The bacterial SHSP domain-containing protein presents a mixed surface to an antibody. Its strands carry arginines and lysines beside acids, while small hydrophobic residues and a glycine lie between them. A binder must therefore pair charges without burying unmatched ones, and fit side chains closely against a shallow, uneven sheet. No binding was measured: the structures were modelled, and calculation alone judged whether a change helped, hurt or made no difference.

Target, SHSP domain-containing protein: MEKERIKLSPDVCTYNSEDDKKLIIEVTIPGVKKEDIDLRLRDDAFTLSAPREDIEYTAGISLCCPVQADKTTAEYNNGLLRIEAPYKDFMENAVRVKVA

Starting antibody, VH and VL: VH: QVQLQQSGAELVKPGASVKLSCKASGYSFTIPSFYWVKQRPGQGLEWIGEIITYSGKTNFNEKFKSKATLTVDKSSSTAYMQLSSLTSEDSAVYYCTRIFGFDYWGQGTLVTVSA VL: DIQMTQSPASLSVSVGETVTITCRASENKHGFLAWYQQKQGKSPQLLVYAVNKLADGVPSRFSGSGSGTQYSLKINSLQSEDFGSYYCQHLDLESSTFGGGTKLEIK

A model of the two together, with the target as the first chain:
């Protein structure tokens, strides 16, 4: 049971890493303690809950291209949550075709 | 622009099964997941479940775990839902959709279960 | 599972009025809240996601808000095209629950 908080969508910015191998997601959540961030990711979407004393930041976005959720990292500094999610390898499911 | 095209209306007898399809088009890559929603005549929306395309993993509303089977064909970006042991309670429009901030809904498939 | 209690079940109002539709979640659970509009005989269409973000092409007379477990959709200055049914949806990465719906009718 937590205090009632006003729920707000934070600013979210997405772009590719320089080598185009990762999706970068930056979420601006000023005043949130690192330990209070609840970030959940699956290959095609993420959700975020980040409460502070008066508000709770909530976000949820489908990803345009699938990522490797199990290899995703996140870092939080000075109100900025930066998430690096590697894209799935296009050749991951490739099969060598036998040439007759 | 993404489109979800669903299969045509079904008229079926109680006790039978039916398999509905939902084909995604307009993606450059394989669509990552499909959601299914039920709406009985004059009633609200009810989430059935979802299937994640790359893994085949499913999440279900407990109410539908024994009623619905979800599968997906990655190469054609087509999802399927089989409804088994049909009763009049299963007469409804069934939608496929993508959610989490996107507005991609199929046109719906009417299933009518009639003795 | 989370339960979503949506009210009112129906409204009869005139063009130009302002209405508020509410949804109450049974608990404050991880995830977010969306709102949909459905015209008779049509698929639902997204209006609001992440509690208060408008979907593309949705007029600014629509707005969403939330506090604790209480969520609201507000429609200012109703237009004739706004009549239909409205649903809230709570969703996370593993589940989804719709509210019971609100039928908005012309008076």
């Amino acid at each position: 049971m937590e205090k009632e908080r006003i729920k707000l969508s934070p600013d979210v910015c997405t772009y590719n890493s320089e080598d185009d191998k990762k999706l970068i997601i930056e979420v601006t959540i000023p005043g949130v303690k690192k330990e209070d961030i609840d970030l959940r990711l699956r290959d095609d979407a993420f959700t975020l809950s980040a409460p502070r004393e008066d508000i709770e930041y909530t976000a949820g976005i489908s990803l345009c291209c699938p990522v490797q959720a199990d290899k995703t990292t996140a870092e939080y500094n000075n109100g900025l949550l930066r998430i690096e999610a590697p894209y799935k390898d296009f050749m991951e499911n490739a099969v060598r075709v036998k040439v007759a | 622009q993404v489109q979800l095209q669903q299969s045509g209306a079904e008229l079926v007898k109680p006790g039978a099964s039916v398999k509905l399809s939902c084909k995604a088009s307009g993606y450059s890559f394989t669509i990552p997941s499909f959601y299914w929603v039920k709406q009985r005549p004059g009633q609200g929306l009810e989430w059935i479940g979802e299937i994640i395309t790359y893994s085949g993993k499913t999440n279900f509303n407990e109410k539908f775990k024994s009623k619905a089977t979800l599968t997906v064909d990655k190469s054609s970006s087509t999802a399927y839902m089989q409804l088994s042991s049909l009763t009049s309670e299963d007469s409804a429009v069934y939608y496929c959709t993508r959610i989490f901030g996107f507005d991609y809904w199929g046109q719906g498939t009417l299933v009518t279960v009639s003795a | 599972d989370i339960q979503m209690t949506q009210s009112p079940a129906s409204l009869s109002v005139s063009v130009g009025e302002t209405v508020t539709i509410t949804c109450r979640a049974s608990e404050n659970k991880h995830g977010f809240l969306a709102w949909y509009q459905q015209k008779q005989g049509k698929s639902p269409q997204l209006l609001v996601y992440a509690v208060n973000k408008l979907a593309d092409g949705v007029p600014s007379r629509f707005s969403g808000s939330g506090s604790g477990t209480q969520y609201s959709l507000k429609i200012n200055s109703l237009q004739s095209e706004d009549f239909g049914s409205y649903y809230c949806q709570h969703l996370d990465l593993e589940s989804s629950t719709f509210g019971g719906g609100t039928k908005l009718e012309i008076k």

Residues were numbered sequentially along each chain. In the starting model, VH E50 formed a salt bridge with target R42, and VH F100 packed on A45, T47, I61 and S62. VL L93 covered a patch from R40 to T47, while the second VL loop lay along S9. This antibody was the first baseline.

The first candidate combined VL F32L and VL V51L, and was predicted to impair binding severely. In the baseline, F32 packed on target G60 and V51 on K7; neither leucine could be placed with confidence. Loss of the flat aromatic ring beside glycine may have contributed, but the two effects were not separated. The baseline was retained.

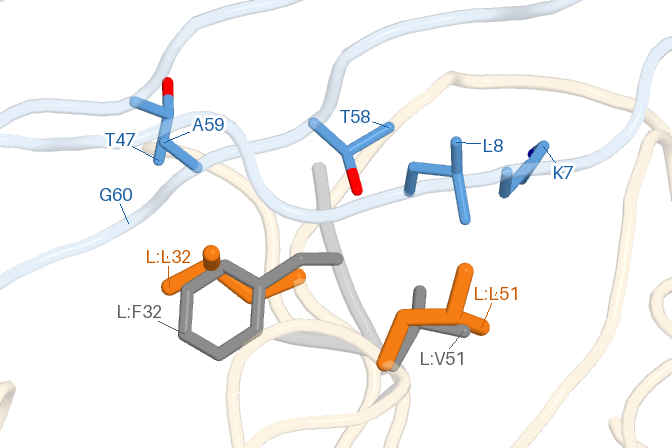
VL F32L and V51L (orange) laid over the earlier side chains (gray), with target K7, L8, T47, T58, A59 and G60 in blue. These views use one predicted model apiece and draw its polar contacts as dashes; the description keeps to bonds found in a majority of the models.

The next candidate carried VL N28G and VL L93G. The calculation strongly disfavored the pair. N28 had hydrogen-bonded to target K7, and L93 had packed across R40, L41, R42, A45, F46 and T47. Glycine has no side chain with which to replace either set of contacts, a probable reason for the loss. The baseline stood.

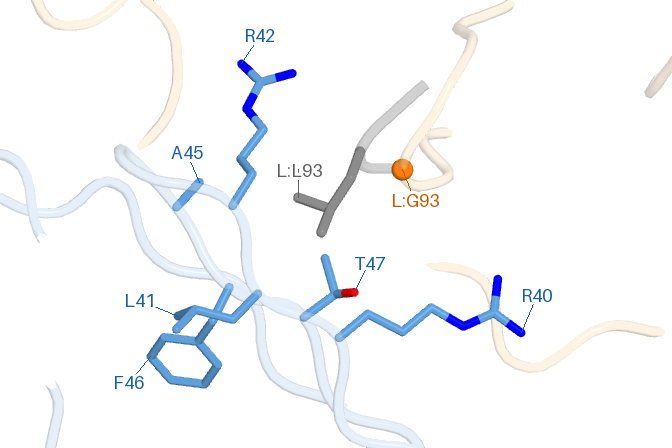
VL L93G laid onto the earlier pose, with target R40, L41, R42, A45, F46 and T47.

In VH, the replacements F100L and F102Y were tested together, and a large loss of binding was predicted. F100 had packed on A45, T47, I61 and S62, with backbone hydrogen bonds to S62; F102 had also packed on S62. The new side chains had no reliable placement. Leucine's lack of an aromatic ring may have weakened the packing, although F102Y could equally have been responsible. Neither change was kept.

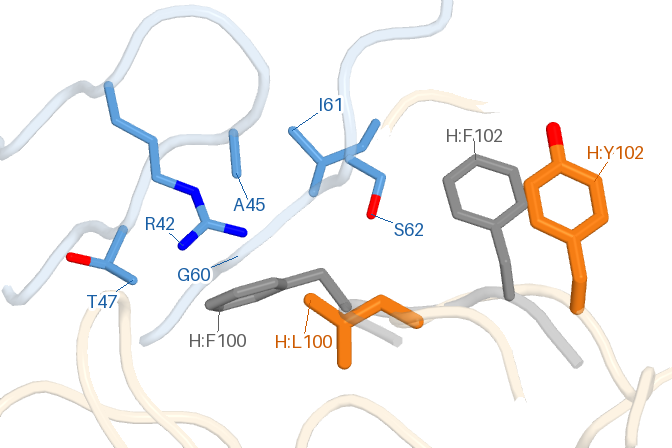
VH F100L and F102Y, with target R42, A45, T47, G60, I61 and S62.

VH S33D was then paired with VL H30V, a candidate predicted to bind far less well than the baseline. S33 had hydrogen-bonded to target D44, while H30 had hydrogen-bonded to D38 and T47 and packed on the strand around them. Aspartate at position 33 would probably have repelled D44, and valine could not replace the histidine's hydrogen bonds. The baseline was unchanged.

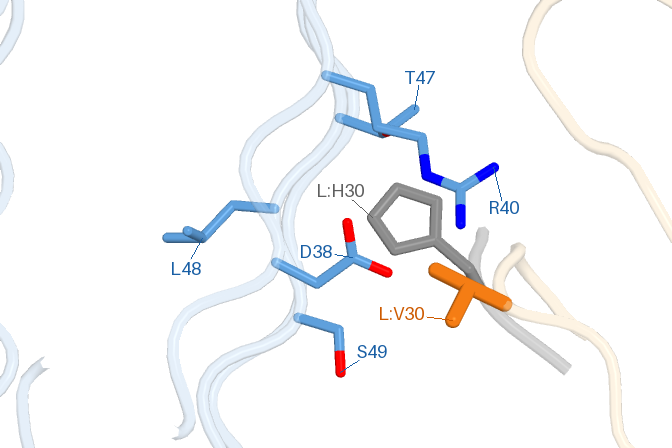
VL H30V, with target D38, R40, T47, L48 and S49.

Another replacement at the same VL position, H30E, was combined with VL L33V. Binding was predicted to weaken, though less drastically. E30 gained a salt bridge with target R40 but gave up the histidine's hydrogen bonds to D38 and T47. Placing a negative charge near D38 may have offset the new pairing. Residue 33 made no steady target contact in either form. The baseline remained in place.

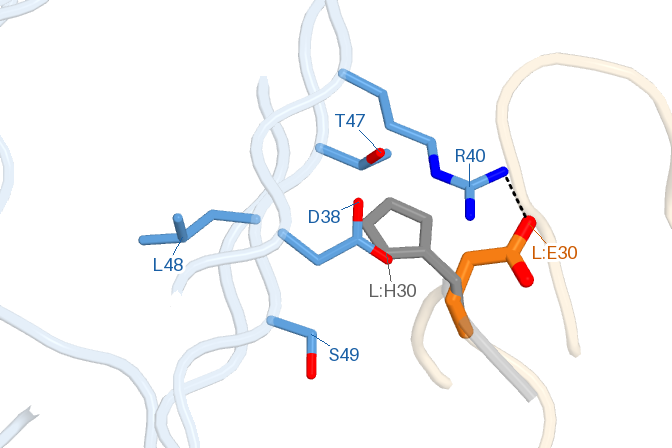
VL H30E, with target D38, R40, T47, L48 and S49.

VH F29W and VL N52I formed the next candidate, which the calculation disfavored by a wide margin. F29 had packed on target C65, whereas N52 had hydrogen-bonded to S9 through both its backbone and its side chain. Isoleucine cannot make such side-chain hydrogen bonds, a plausible source of the loss, but the tryptophan's share was unknown. Both replacements were dropped.

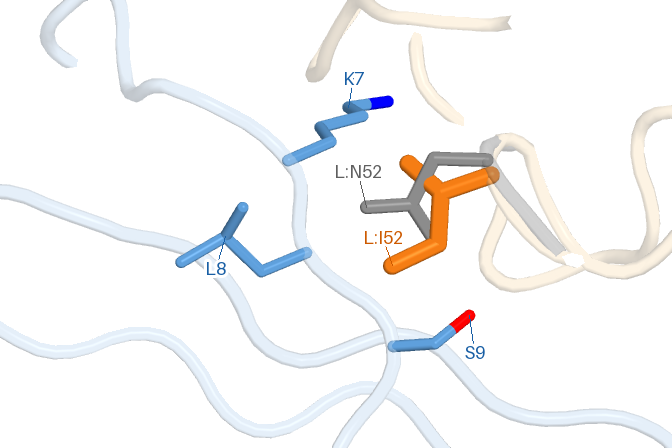
VL N52I laid onto the earlier pose, with target K7, L8 and S9.

VH F100L was next tried with VL F32Y, and again a large predicted loss followed. The phenylalanines had packed on opposite chains' portions of the site: F100 on A45, T47, I61 and S62, and F32 on G60. Neither new residue was confidently positioned. The tyrosine kept an aromatic ring but added a polar hydroxyl, which may have suited the glycine contact poorly. The baseline was kept.

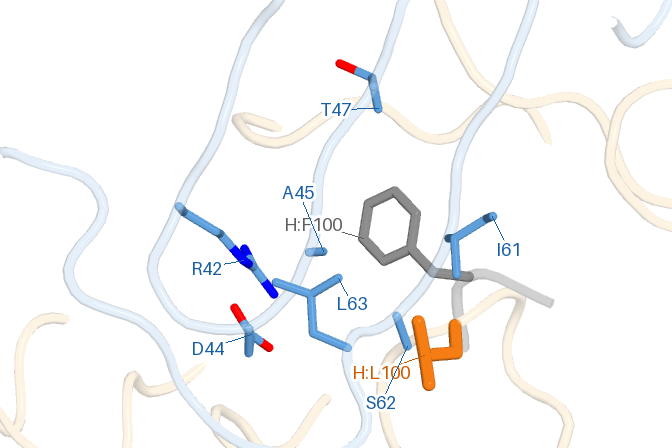
VH F100L laid onto the earlier pose, with target R42, D44, A45, T47, I61, S62 and L63.

VL N28Q and VL G31Y came next, and were predicted to impair binding greatly. N28 had hydrogen-bonded to target K7, and G31 had only a slight contact with T58. Glutamine retained the amide on a longer side chain, while tyrosine put a large ring where there had been none. Crowding at position 31 is a reasonable inference, though the model gave no dependable pose to confirm it. The baseline held.

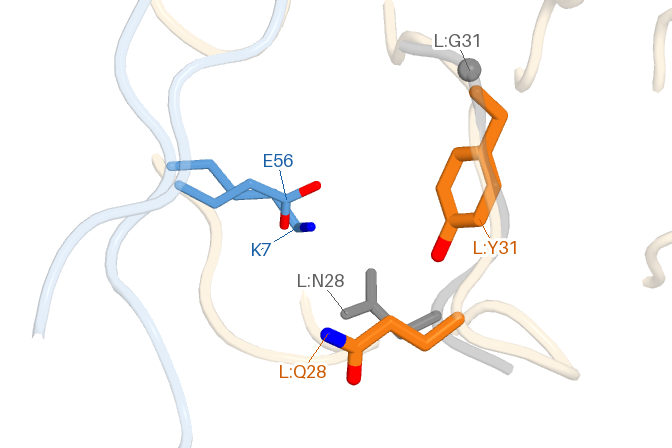
VL G31Y and N28Q, with target K7 and E56.

The following candidate joined VH F102A to VL L93D. Its predicted binding was much poorer. The alanine removed the ring that had packed on target S62, and the aspartate replaced a leucine resting on A45, F46 and their neighbors. A charged group is generally a poor substitute in such hydrophobic contact, but the pair left the individual costs unresolved. Nothing was carried forward.

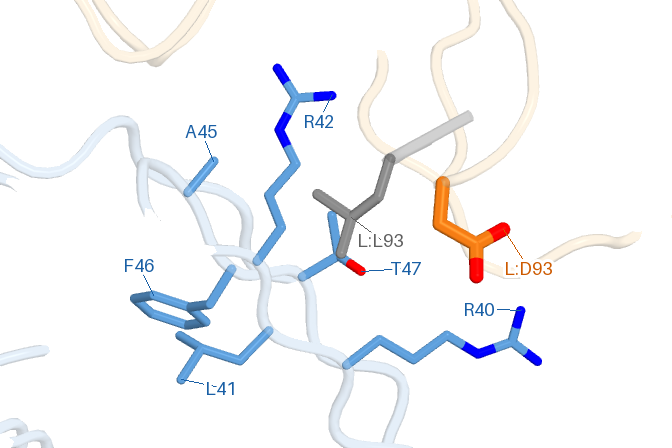
VL L93D laid onto the earlier pose, with target R40, L41, R42, A45, F46 and T47.

VL A50G and VL K53R were introduced together, and the calculation favored them. G50 kept the backbone hydrogen bond to target S9. R53 still packed on S9, and added side-chain hydrogen bonds to the backbone of S9 and P10 and a salt bridge with D11. These contacts probably outweighed the loss of VH F100's backbone hydrogen bonds to S62, although A50G was not tested alone. Both replacements entered the new baseline.

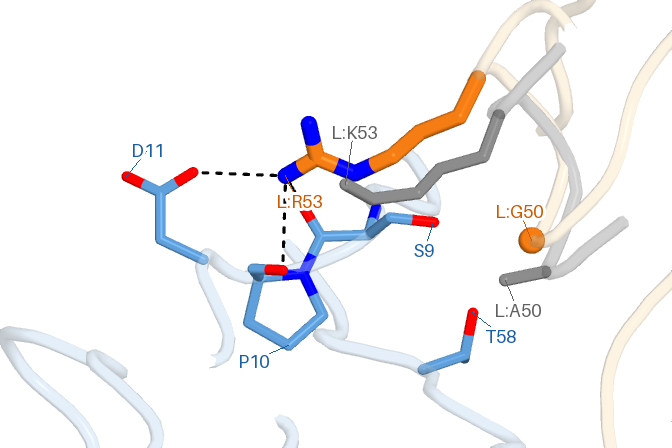
VL K53R and A50G, with target S9, P10, D11 and T58.

On that background, VL G31L and VL N52R were predicted to cause a large loss of binding. G31 had barely met target T58; N52 had hydrogen-bonded to S9 and packed on L8. The arginine could still form hydrogen bonds, but its bulk and positive charge near K7 may have been unfavorable. The effect of the leucine was not isolated. The baseline with G50 and R53 stayed.

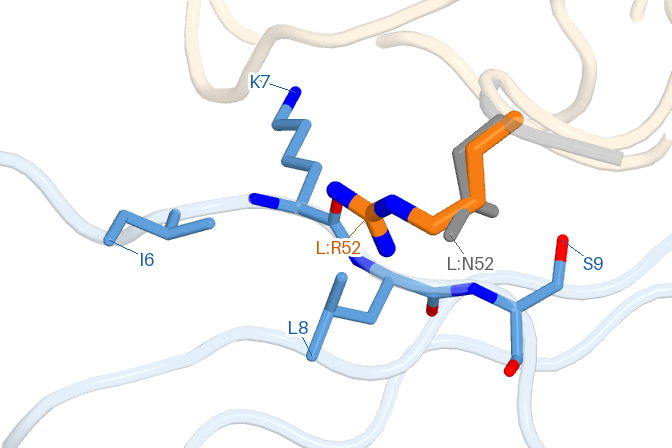
VL N52R laid onto the earlier pose, with target I6, K7, L8 and S9.

VH F29D and VL F32Y made up the next candidate, for which the calculation indicated a severe loss. F29 now had only marginal contact with target C64, so contacts offered little explanation from that side. F32 still packed on G60, where the tyrosine's added hydroxyl may again have fitted badly. Both phenylalanines were retained.

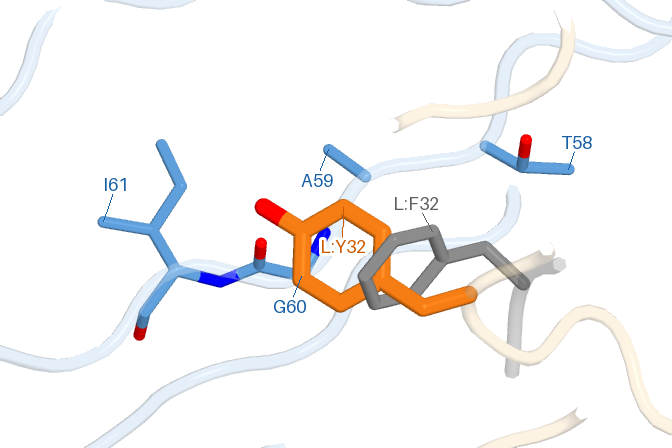
VL F32Y laid onto the earlier pose, with target T58, A59, G60 and I61.

VL G50P and VL R53Y were then combined, and predicted binding was essentially unchanged. P50 lost the backbone hydrogen bond to S9 but packed on S9 and A59. Y53 kept its packing and its hydrogen bond to the S9 backbone, while giving up the contacts with P10 and D11. The new packing may have compensated for the lost polar contacts. With no predicted gain, the baseline was not replaced.

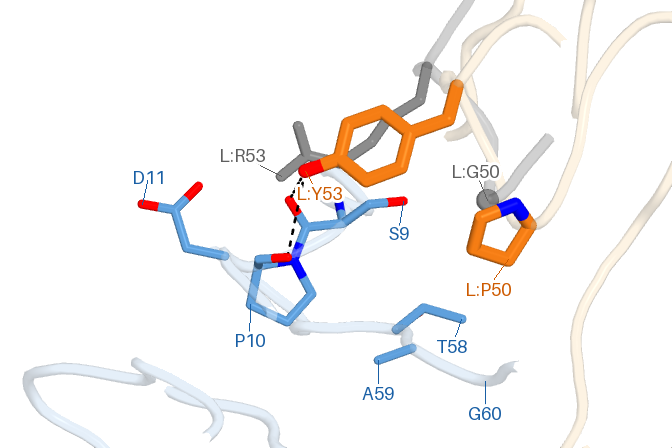
VL R53Y and G50P, with target S9, P10, D11, T58, A59 and G60.

VH E50Y accompanied VL L93I in a candidate predicted to bind far more weakly. E50 had formed a salt bridge with target R42, which a neutral tyrosine cannot do; this probably contributed. Isoleucine is about as large and hydrophobic as leucine, so if it contributed too, side-chain shape rather than greasiness may have mattered. Neither replacement was adopted.

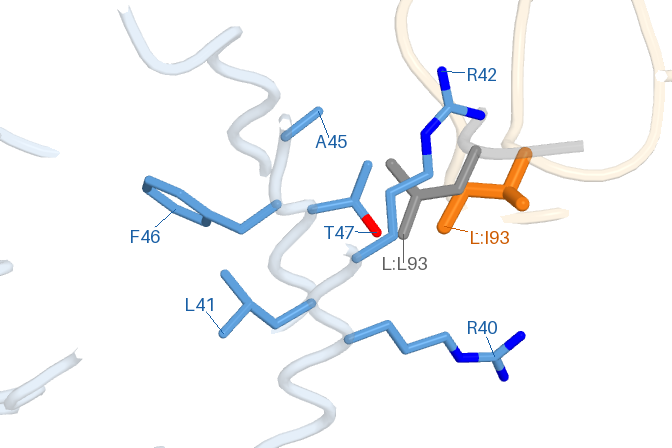
VL L93I laid onto the earlier pose, with target R40, L41, R42, A45, F46 and T47.

For VL Y49F with VL G50N, a gain in binding was predicted. N50 exchanged the glycine's backbone hydrogen bond to S9 for packing on A59 and a side-chain hydrogen bond to the G60 backbone. Nearby, G31 gained a backbone hydrogen bond to T58, and R53 a hydrogen bond to S9. The asparagine's polar contact offers a likely reason, whereas F49 made no steady contact; its contribution remained unclear. Both replacements joined the baseline, alongside R53.

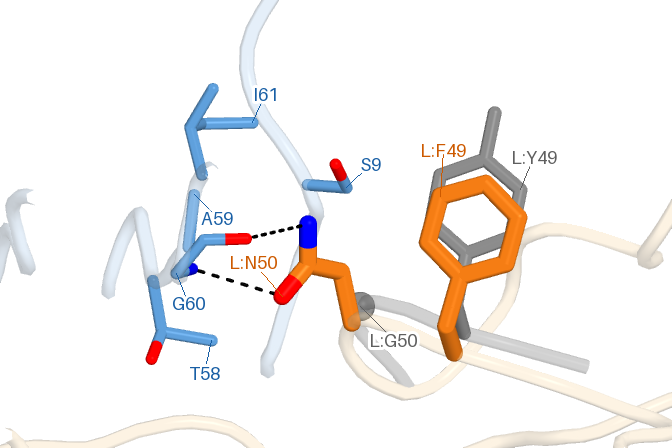
VL G50N and Y49F, with target S9, T58, A59, G60 and I61.

VH S33W and VH I99T were examined next, and the calculation disfavored them heavily. Yet W33 packed on target R42 and D44 and hydrogen-bonded to D44, and T99, like I99, made only slight contact with S62. One loss was visible: VH I52 no longer packed on R42. That seemed too little to explain so large an effect, and the cause was left open. The baseline persisted.

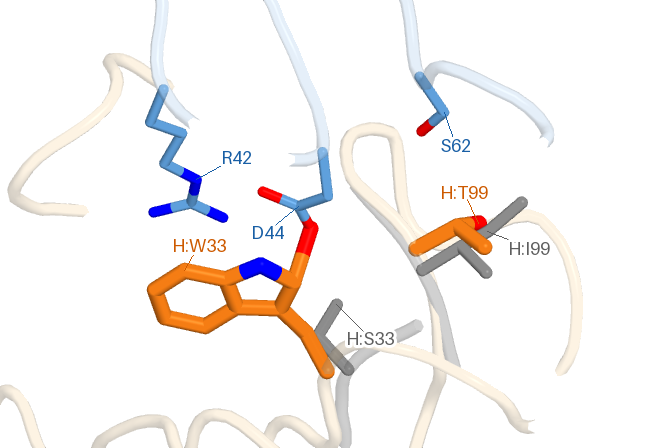
VH S33W and I99T, with target R42, D44 and S62.

VH S55R was paired with another test of VL H30E, and the candidate was predicted to impair binding. R55 came close to target K88, a like charge. E30 again formed a salt bridge with R40 but sat near the acidic D38, whereas the baseline histidine had packed on D38, R40 and S49. Charge repulsion at one or both positions probably contributed. S55 and H30 were kept.

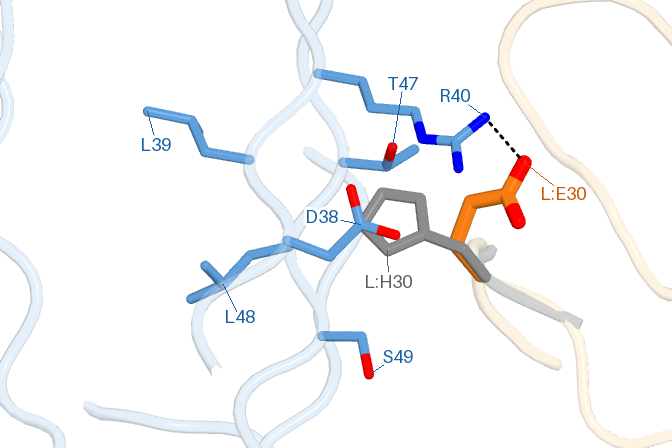
VL H30E, with target D38, L39, R40, T47, L48 and S49.

VL N50W was combined with VL L93G, and a large loss was predicted. The baseline asparagine had packed on A59 and hydrogen-bonded to the G60 backbone; leucine had packed across R40 to T47. The glycine removed that second set of contacts entirely, a likely part of the cost, while the tryptophan had no trustworthy placement. The baseline was left intact.

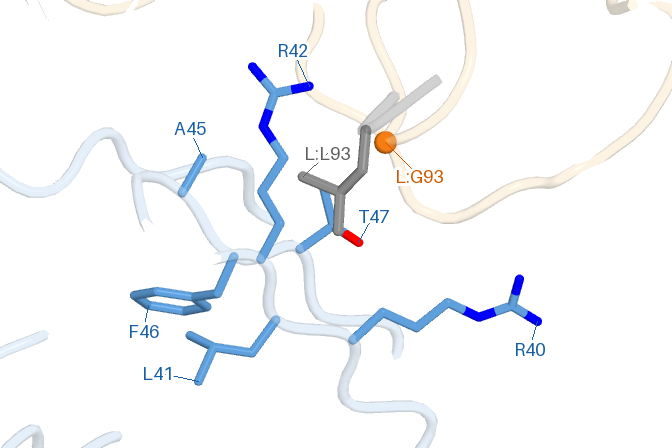
VL L93G laid onto the earlier pose, with target R40, L41, R42, A45, F46 and T47.

The best design overall was thus the baseline carrying VL Y49F, A50N and K53R, with a large predicted gain over the starting antibody.

Final antibody, VH and VL: VH: QVQLQQSGAELVKPGASVKLSCKASGYSFTIPSFYWVKQRPGQGLEWIGEIITYSGKTNFNEKFKSKATLTVDKSSSTAYMQLSSLTSEDSAVYYCTRIFGFDYWGQGTLVTVSA VL: DIQMTQSPASLSVSVGETVTITCRASENKHGFLAWYQQKQGKSPQLLVFNVNRLADGVPSRFSGSGSGTQYSLKINSLQSEDFGSYYCQHLDLESSTFGGGTKLEIK

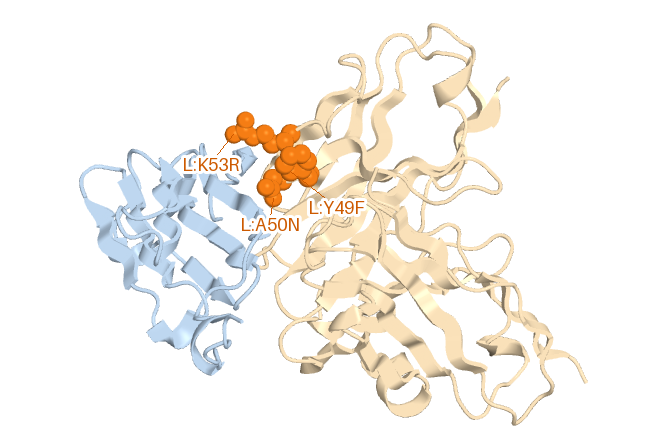
The whole final complex, with the target in pale blue, the binder in pale orange and the side chains changed from the start as orange spheres.

Taken together, the predictions favored a binder that met this target with closely fitted hydrophobic residues and well-placed polar ones. Leucine at VL 93 covered the R40 to T47 patch, and every candidate with glycine, aspartate or isoleucine there fared much worse, though always alongside another replacement. Phenylalanine was likewise favored at VL 32 against G60 and at VH 100 near A45 and S62, with the same reservation. Glutamate at VH 50 suited the positive R42.

Along the S9 to D11 loop, VL 53 favored a long side chain able to hydrogen-bond to the backbone. Arginine also reached D11, but tyrosine, tested with a proline at position 50, was predicted to do about as well, so that salt bridge may not have been essential. Asparagine appeared suitable at VL 50 beside A59 and G60, and at VL 52 beside S9. Histidine was preferred to glutamate or valine at VL 30, where D38 and R40 lay close together. The predictions advised against acids near D38 or D44, added positive charge near K88, and bulky side chains at VL 31, while leaving the separate cost of each paired replacement unsettled.